# Substitutions in a minibinder against RsbW

The binder covers a mostly helical surface of the serine-protein kinase RsbW, where aspartates and glutamates lie beside a nonpolar patch.

Target sequence: MCDPLIQLIVPADQSMMLVIRLATAGALARAQLTVDAIDDLKMAVEEACTLMISQECPPTKLYLEFFRRESAMDIHVHGEPGAVCVCGMDEGELDVVCAILNALSDAAEIDFADGRIRNILLTKDLSR

Starting binder, 63 residues: NFERLFERVKEMAPNSHKKEPVKPILAMLIKLVKDSDDDDDELLEELFSFYYYIEYNDDDDDV

Computed backbone of the complex, before any changes:
Amino acid sequence: MCDPLIQLIVPADQSMMLVIRLATAGALARAQLTVDAIDDLKMAVEEACTLMISQECPPTKLYLEFFRRESAMDIHVHGEPGAVCVCGMDEGELDVVCAILNALSDAAEIDFADGRIRNILLTKDLSR
Amino acid sequence: NFERLFERVKEMAPNSHKKEPVKPILAMLIKLVKDSDDDDDELLEELFSFYYYIEYNDDDDDV
Repeated sequence: MCDPLIQLIVPADQSMMLVIRLATAGALARAQLTVDAIDDLKMAVEEACTLMISQECPPTKLYLEFFRRESAMDIHVHGEPGAVCVCGMDEGELDVVCAILNALSDAAEIDFADGRIRNILLTKDLSR
Repeated sequence: NFERLFERVKEMAPNSHKKEPVKPILAMLIKLVKDSDDDDDELLEELFSFYYYIEYNDDDDDV
């Protein structure tokens, strides 16, 4: 387990999206990615954060953590729990978002538990 | 909700190497809109228009 290159903690609010976008661009600039790959990953991070914020019981804060591995970049988006509620997520909508995230990155995993999304992991293979 | 996802898909499409994953995603979205309710024919028309626009510009064969 290594420390992240960058950890960003922001209120889970749509108004923070510019800060998230800029921090993501800065973190990715160090990873020797193409401009197209950086643009794709920025869209993926934005979509992941938007999904977290759009839940019926959104977190109060978002934690974005950027990890560099030998030949990959991992991006974790997770939330600090807010109010507890019983809510259903449309499985079809989740499938579409997961497909979008996988198209913009090399792999995406959504950790869904207790009626909410707890963590989204985005992975970009740097060897390709 | 579905409109936001459609906007994201449209942002992805201008990149030529991304056209292949966009068509399956559009198909999934079209199915979701058709299954969700029976009153949003305008969104369905936009989704089908964009799907066929992508398909023609992808030019699998000259059709």

All structures and effects here come from comparing computed models, and none is measured. Each mutant is made from and judged against the baseline, the best design so far.

## 1. Position 17

Q: What is the expected effect on binding of lysine in place of His17?

A: Essentially none, so the starting design remains the baseline. His17, in the binder's second helix, rests against target Asp36. Lysine offers a complementary charge but only grazes that residue.

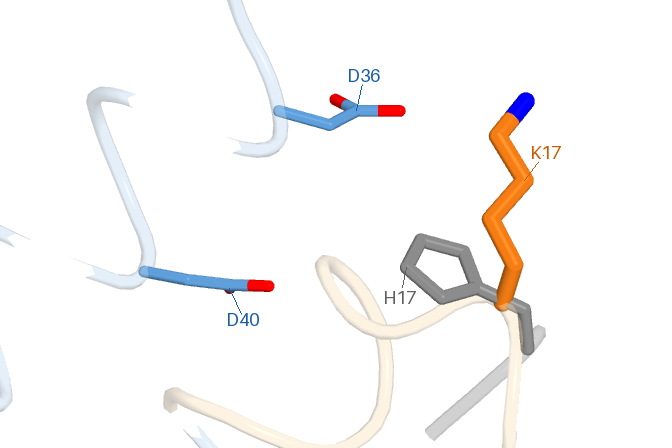
Lysine in place of His17 near target Asp36 and Asp40, with the old side chain gray, the new one orange and target residues blue. Throughout, dashed lines are the polar contacts of just the one model drawn; the text follows the consensus of the predictions, so the two can differ.

## 2. Positions 11, 17, 18 and 28

Q: Do aspartate, methionine, arginine and tyrosine in place of Glu11, His17, Lys18 and Met28, respectively, leave predicted affinity intact?

A: No, it drops sharply, and the baseline stays. The original residues meet target Met43, Asp36, Asp40 and the patch around Val96, in that order. The mutant cannot be placed reliably, so contacts do not reveal the cause.

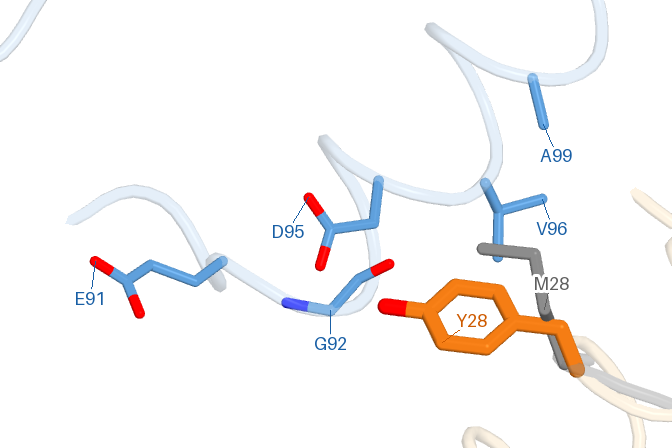
Tyrosine in place of Met28, with the mutant overlaid on the earlier pose near target Asp95, Val96 and Ala99.

## 3. Position 14

Q: Up, down or flat: predicted binding with arginine in place of Pro14?

A: Up, and this mutant becomes the baseline. Neither residue makes a lasting contact with the target. Proline lacks the backbone hydrogen used in helical bonding, so replacing it may steady the binder's first helix.

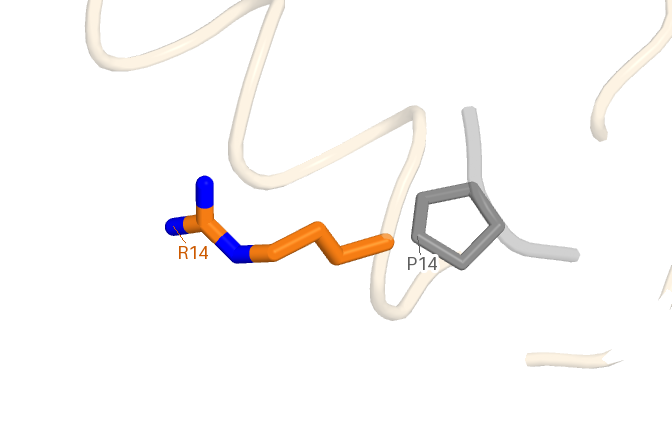
Arginine in place of Pro14, with no target residue close enough to show.

## 4. Positions 4, 5 and 17

Q: Is the mutant with methionine, histidine and lysine in place of Arg4, Leu5 and His17 predicted to bind better?

A: No, it is predicted to be comparable and is not kept. In the first helix, position 4 loses its salt bridge to target Glu47, while His5 hydrogen-bonds to target Glu47 and Glu93. Position 17 trades a hydrogen bond for a salt bridge with target Asp36. Gains and losses may cancel.

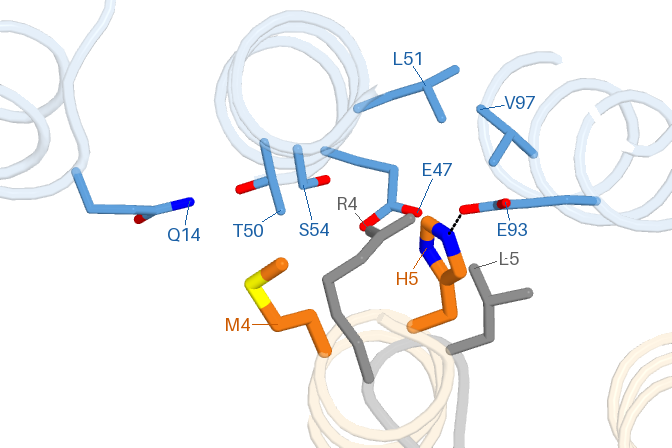
Histidine and methionine in place of Leu5 and Arg4, near target Glu47, Thr50 and Glu93.

## 5. Positions 17, 18 and 21

Q: Can I put lysine, histidine and alanine in place of His17, Lys18 and Pro21 without expecting weaker binding?

A: Yes, binding is predicted to improve, and all three enter the baseline. Lys17 forms salt bridges with target Asp36 and Asp40. Where Lys18 sits near the like charge of target Lys124, His18 hydrogen-bonds to target Asp40 and lies against Leu104. Ala21 has less contact with target Ala103 than proline does. Better charge matching plausibly helps, though no substitution is isolated.

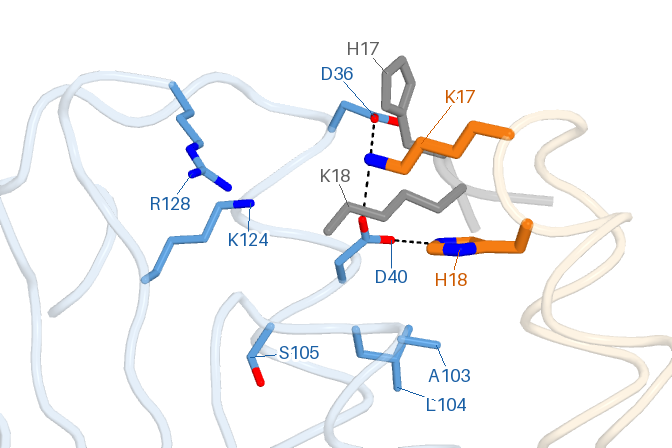
Histidine and lysine in place of Lys18 and His17, near target Asp36, Asp40, Leu104 and Lys124.

## 6. Position 4

Q: How is methionine in place of Arg4 expected to affect binding?

A: Little change is expected, and the baseline stays. The salt bridge to target Glu47 disappears, and methionine only brushes target Gln14 and Thr50. That bridge seems dispensable, perhaps because binder Arg8 also pairs with the glutamate.

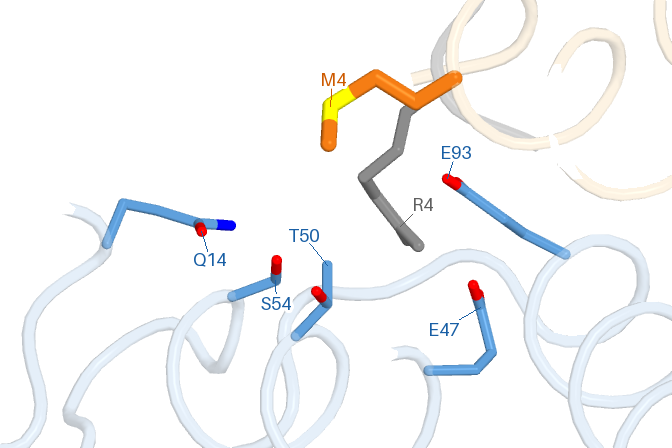
Methionine in place of Arg4, near target Gln14, Glu47 and Thr50.

## 7. Position 12

Q: Does tyrosine in place of Met12 preserve predicted affinity?

A: No, it falls steeply, so Met12 stays. Methionine nestles against target Ile100 and Leu104. Tyrosine reaches target Met43 and hydrogen-bonds to the backbone of Ala103, but misses Ile100. Binder Arg8 and His18 also lose their nonpolar contacts. The rigid ring probably fits this patch less well than a flexible chain.

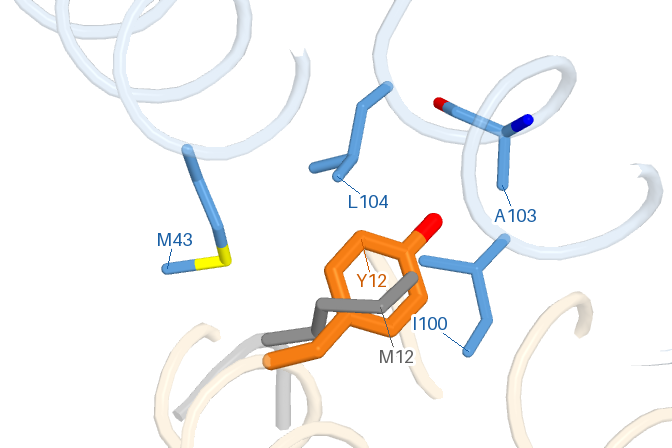
Tyrosine in place of Met12, among target Met43, Ile100, Ala103 and Leu104.

## 8. Positions 1, 4, 17 and 32

Q: Which way does predicted binding move with tyrosine, glutamine, histidine and threonine in place of Asn1, Arg4, Lys17 and Leu32?

A: Far down, and the baseline holds. Tyr1 gains broad contact around target Thr50, and Thr32 still meets target Gly92. However, positions 4 and 17 lose their salt bridges, and binder Asn15 loses its hydrogen bond to target Asp36. Since mutant 6 tolerates losing Arg4, the losses at the aspartates may matter more.

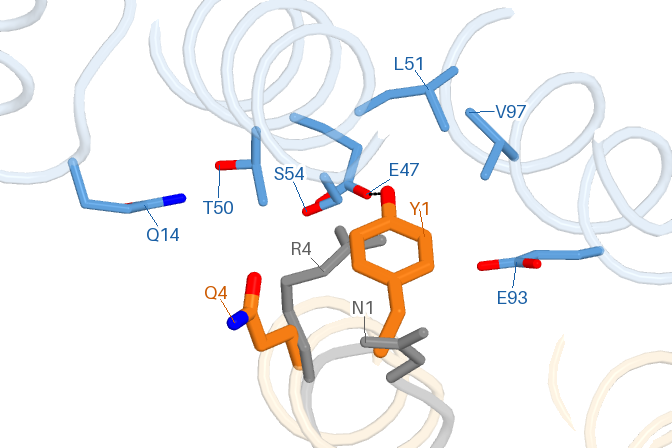
Tyrosine and glutamine in place of Asn1 and Arg4, near target Glu47, Thr50 and Glu93.

## 9. Positions 4, 12 and 15

Q: Are serine, glutamine and leucine in place of Arg4, Met12 and Asn15 predicted to make a better binder?

A: No, a much worse one is predicted, and it is set aside. Ser4 loses steady contact, Gln12 only skims target Ile100, and Leu15 trades the hydrogen bond to target Asp36 for contact with Met43. Binder Arg8 also loses its bridge to target Glu46. A polar residue facing the nonpolar patch is one likely cost.

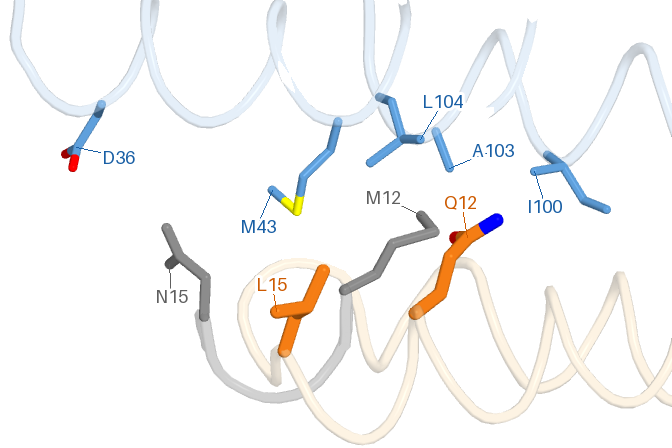
Glutamine and leucine in place of Met12 and Asn15, near target Asp36, Met43 and Ile100.

## 10. Positions 4, 5, 9 and 11

Q: Can I use methionine, histidine, alanine and glutamine in place of Arg4, Leu5, Val9 and Glu11 without a predicted loss?

A: Yes, binding is expected to improve, making this the baseline. His5 hydrogen-bonds to target Glu47 and Glu93 while keeping leucine's contact with Val96. Met4 and Gln11 retain contact with target Thr50 and Met43, and Ala9 no longer reaches target Ile100. Met4 and His5 bring no net gain in mutant 4, so the smaller residue at 9, the loss of negative charge at 11 or the different baseline may contribute.

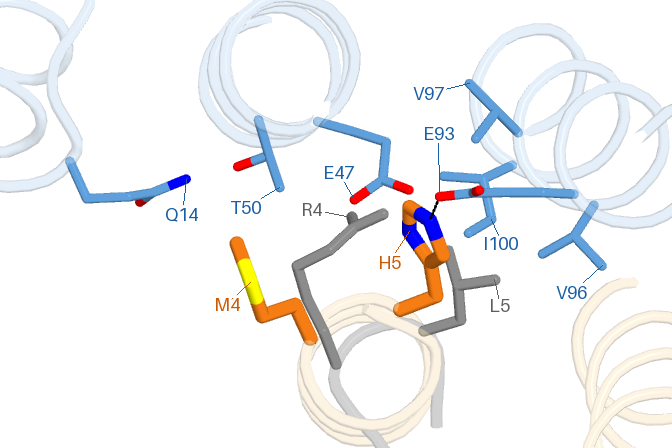
Histidine and methionine in place of Leu5 and Arg4, near target Glu47, Thr50, Glu93 and Val96.

## 11. Positions 2, 4 and 18

Q: What effect is expected from isoleucine, arginine and lysine in place of Phe2, Met4 and His18?

A: Weaker binding is expected, so none is kept. Ile2 loses a faint contact, and Arg4 does not regain its salt bridge. Lys18 pairs with target Asp40, but binder Lys17 loses that pairing and Asn15 its hydrogen bond. The neighboring lysines may compete for one aspartate.

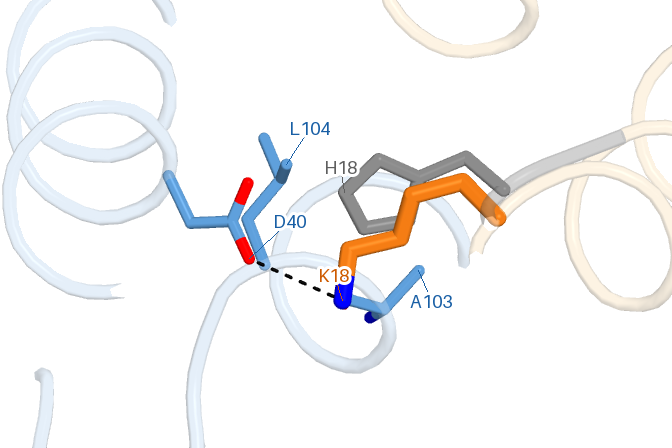
Lysine in place of His18, near target Asp40, Ala103 and Leu104.

## 12. Position 59

Q: Does serine in place of Asp59 leave predicted affinity intact?

A: Yes, it is about the same, and the baseline stays. Neither side chain in this tail position steadily engages the target.

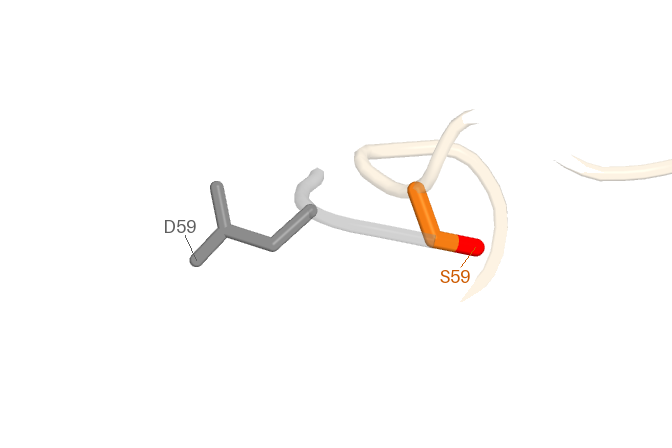
Serine in place of Asp59, with no target residue near enough to draw.

## 13. Positions 4, 8, 12 and 28

Q: Up, down or flat: modelled binding with leucine, lysine, glycine and arginine in place of Met4, Arg8, Met12 and Met28?

A: Far down, and the mutant is dropped. The binder sits differently, with Leu4 out of contact and Arg28 pairing with target Glu47. Lys8 lacks arginine's bridges to target Glu46 and Glu47, and Gly12 has no side chain to cover target Ile100 and Leu104. Removing several anchors together probably undoes the original arrangement.

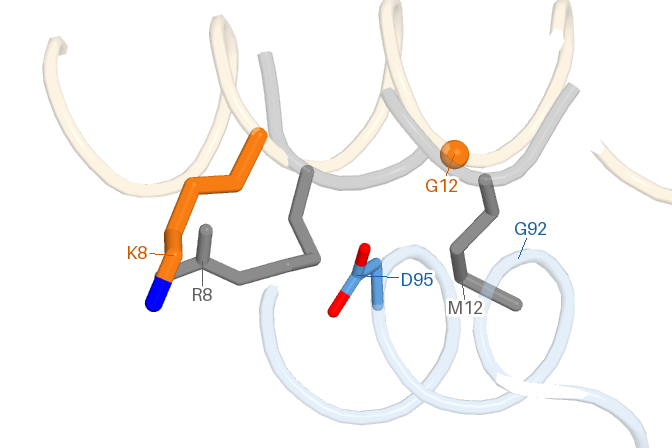
Lysine and glycine in place of Arg8 and Met12, with the old binder overlaid on the new pose near target Gly92 and Asp95.

## 14. Positions 15, 17, 29 and 32

Q: Is stronger binding predicted with aspartate, tyrosine, alanine and isoleucine in place of Asn15, Lys17, Leu29 and Leu32?

A: No, it is predicted to be far weaker, and the baseline stands. Positions 15 and 17 give up their polar bonds at target Asp36 and Asp40. Ala29 scarcely reaches target Val96, while Ile32 still meets target Gly92. Added negative charge near the aspartates and thinner packing may both hurt.

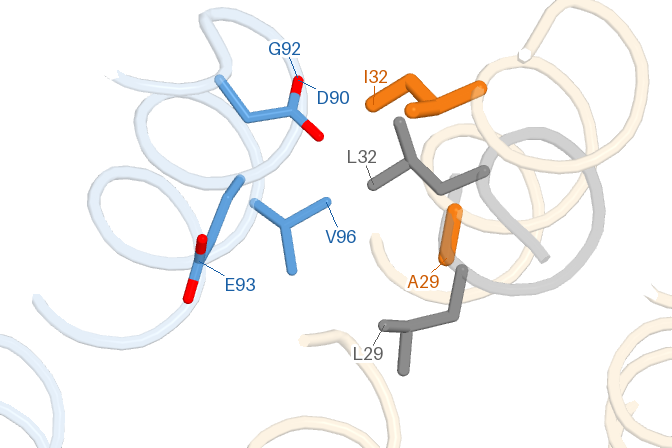
Isoleucine and alanine in place of Leu32 and Leu29, near target Gly92 and Val96.

## 15. Position 61

Q: Can I order leucine in place of Asp61 without expecting to lose binding?

A: Yes, predicted binding holds steady, though the substitution is not adopted. This tail position has no stable target contact with either residue.

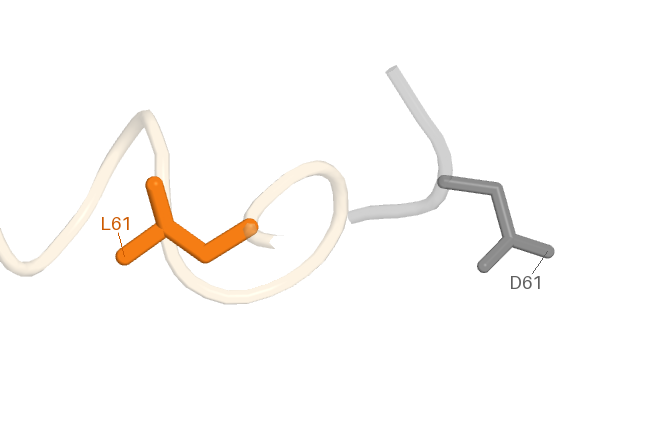
Leucine in place of Asp61, with the old binder overlaid on the new pose and no target residue nearby.

## 16. Position 7

Q: In short, what is arginine in place of Glu7 expected to do to binding?

A: Very little, and the baseline is unchanged. Although in the first helix, neither residue holds a target contact, which may explain why reversing the charge is tolerated.

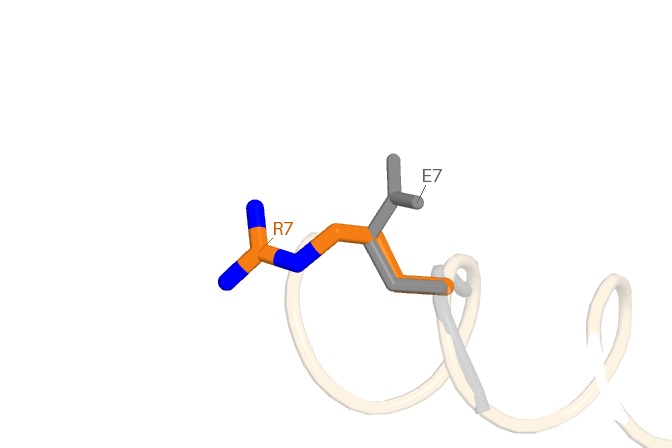
Arginine in place of Glu7, with no target residue within drawing range.

## What RsbW wants from a binder

The best design is mutant 10, predicted to bind far better than the start, with a confidently modelled interface. It carries Met4, His5, Ala9, Gln11, Arg14, Lys17, His18 and Ala21.

Final sequence: NFEMHFERAKQMARNSKHKEAVKPILAMLIKLVKDSDDDDDELLEELFSFYYYIEYNDDDDDV

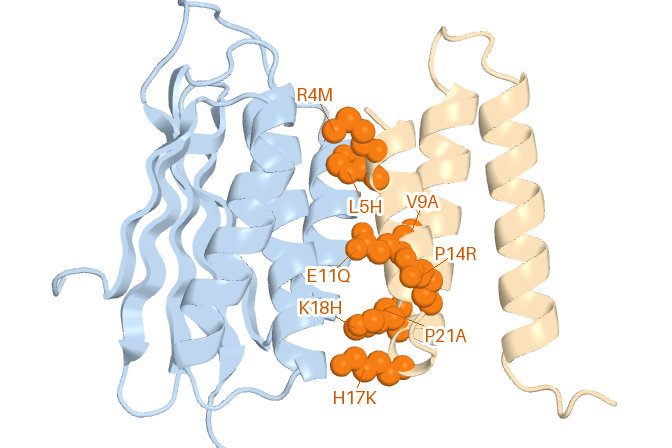
The final complex, with the target pale blue, the binder pale orange and side chains that differ from the start as orange spheres.

The predictions favor flexible, nonpolar methionine at binder position 12, against target Met43, Ile100 and Leu104. Binder Ile25, Met28, Leu29 and Leu32 extend the packing along the target helix bearing Val96.

Around this core, they favor positive or hydrogen-bonding partners for the target's acids: His5 for Glu47 and Glu93, Arg8 for Glu46 and Glu47, and Asn15, Lys17 and His18 for Asp36 and Asp40. Arginine is preferred to proline at binder position 14, while positions 4, 7, 59 and 61 tolerate the single substitutions tried.

The clearest thing to avoid is tyrosine at position 12. Combined substitutions also suggest, less certainly, avoiding glutamine or glycine there, and any change that strips the target's aspartates of their partners.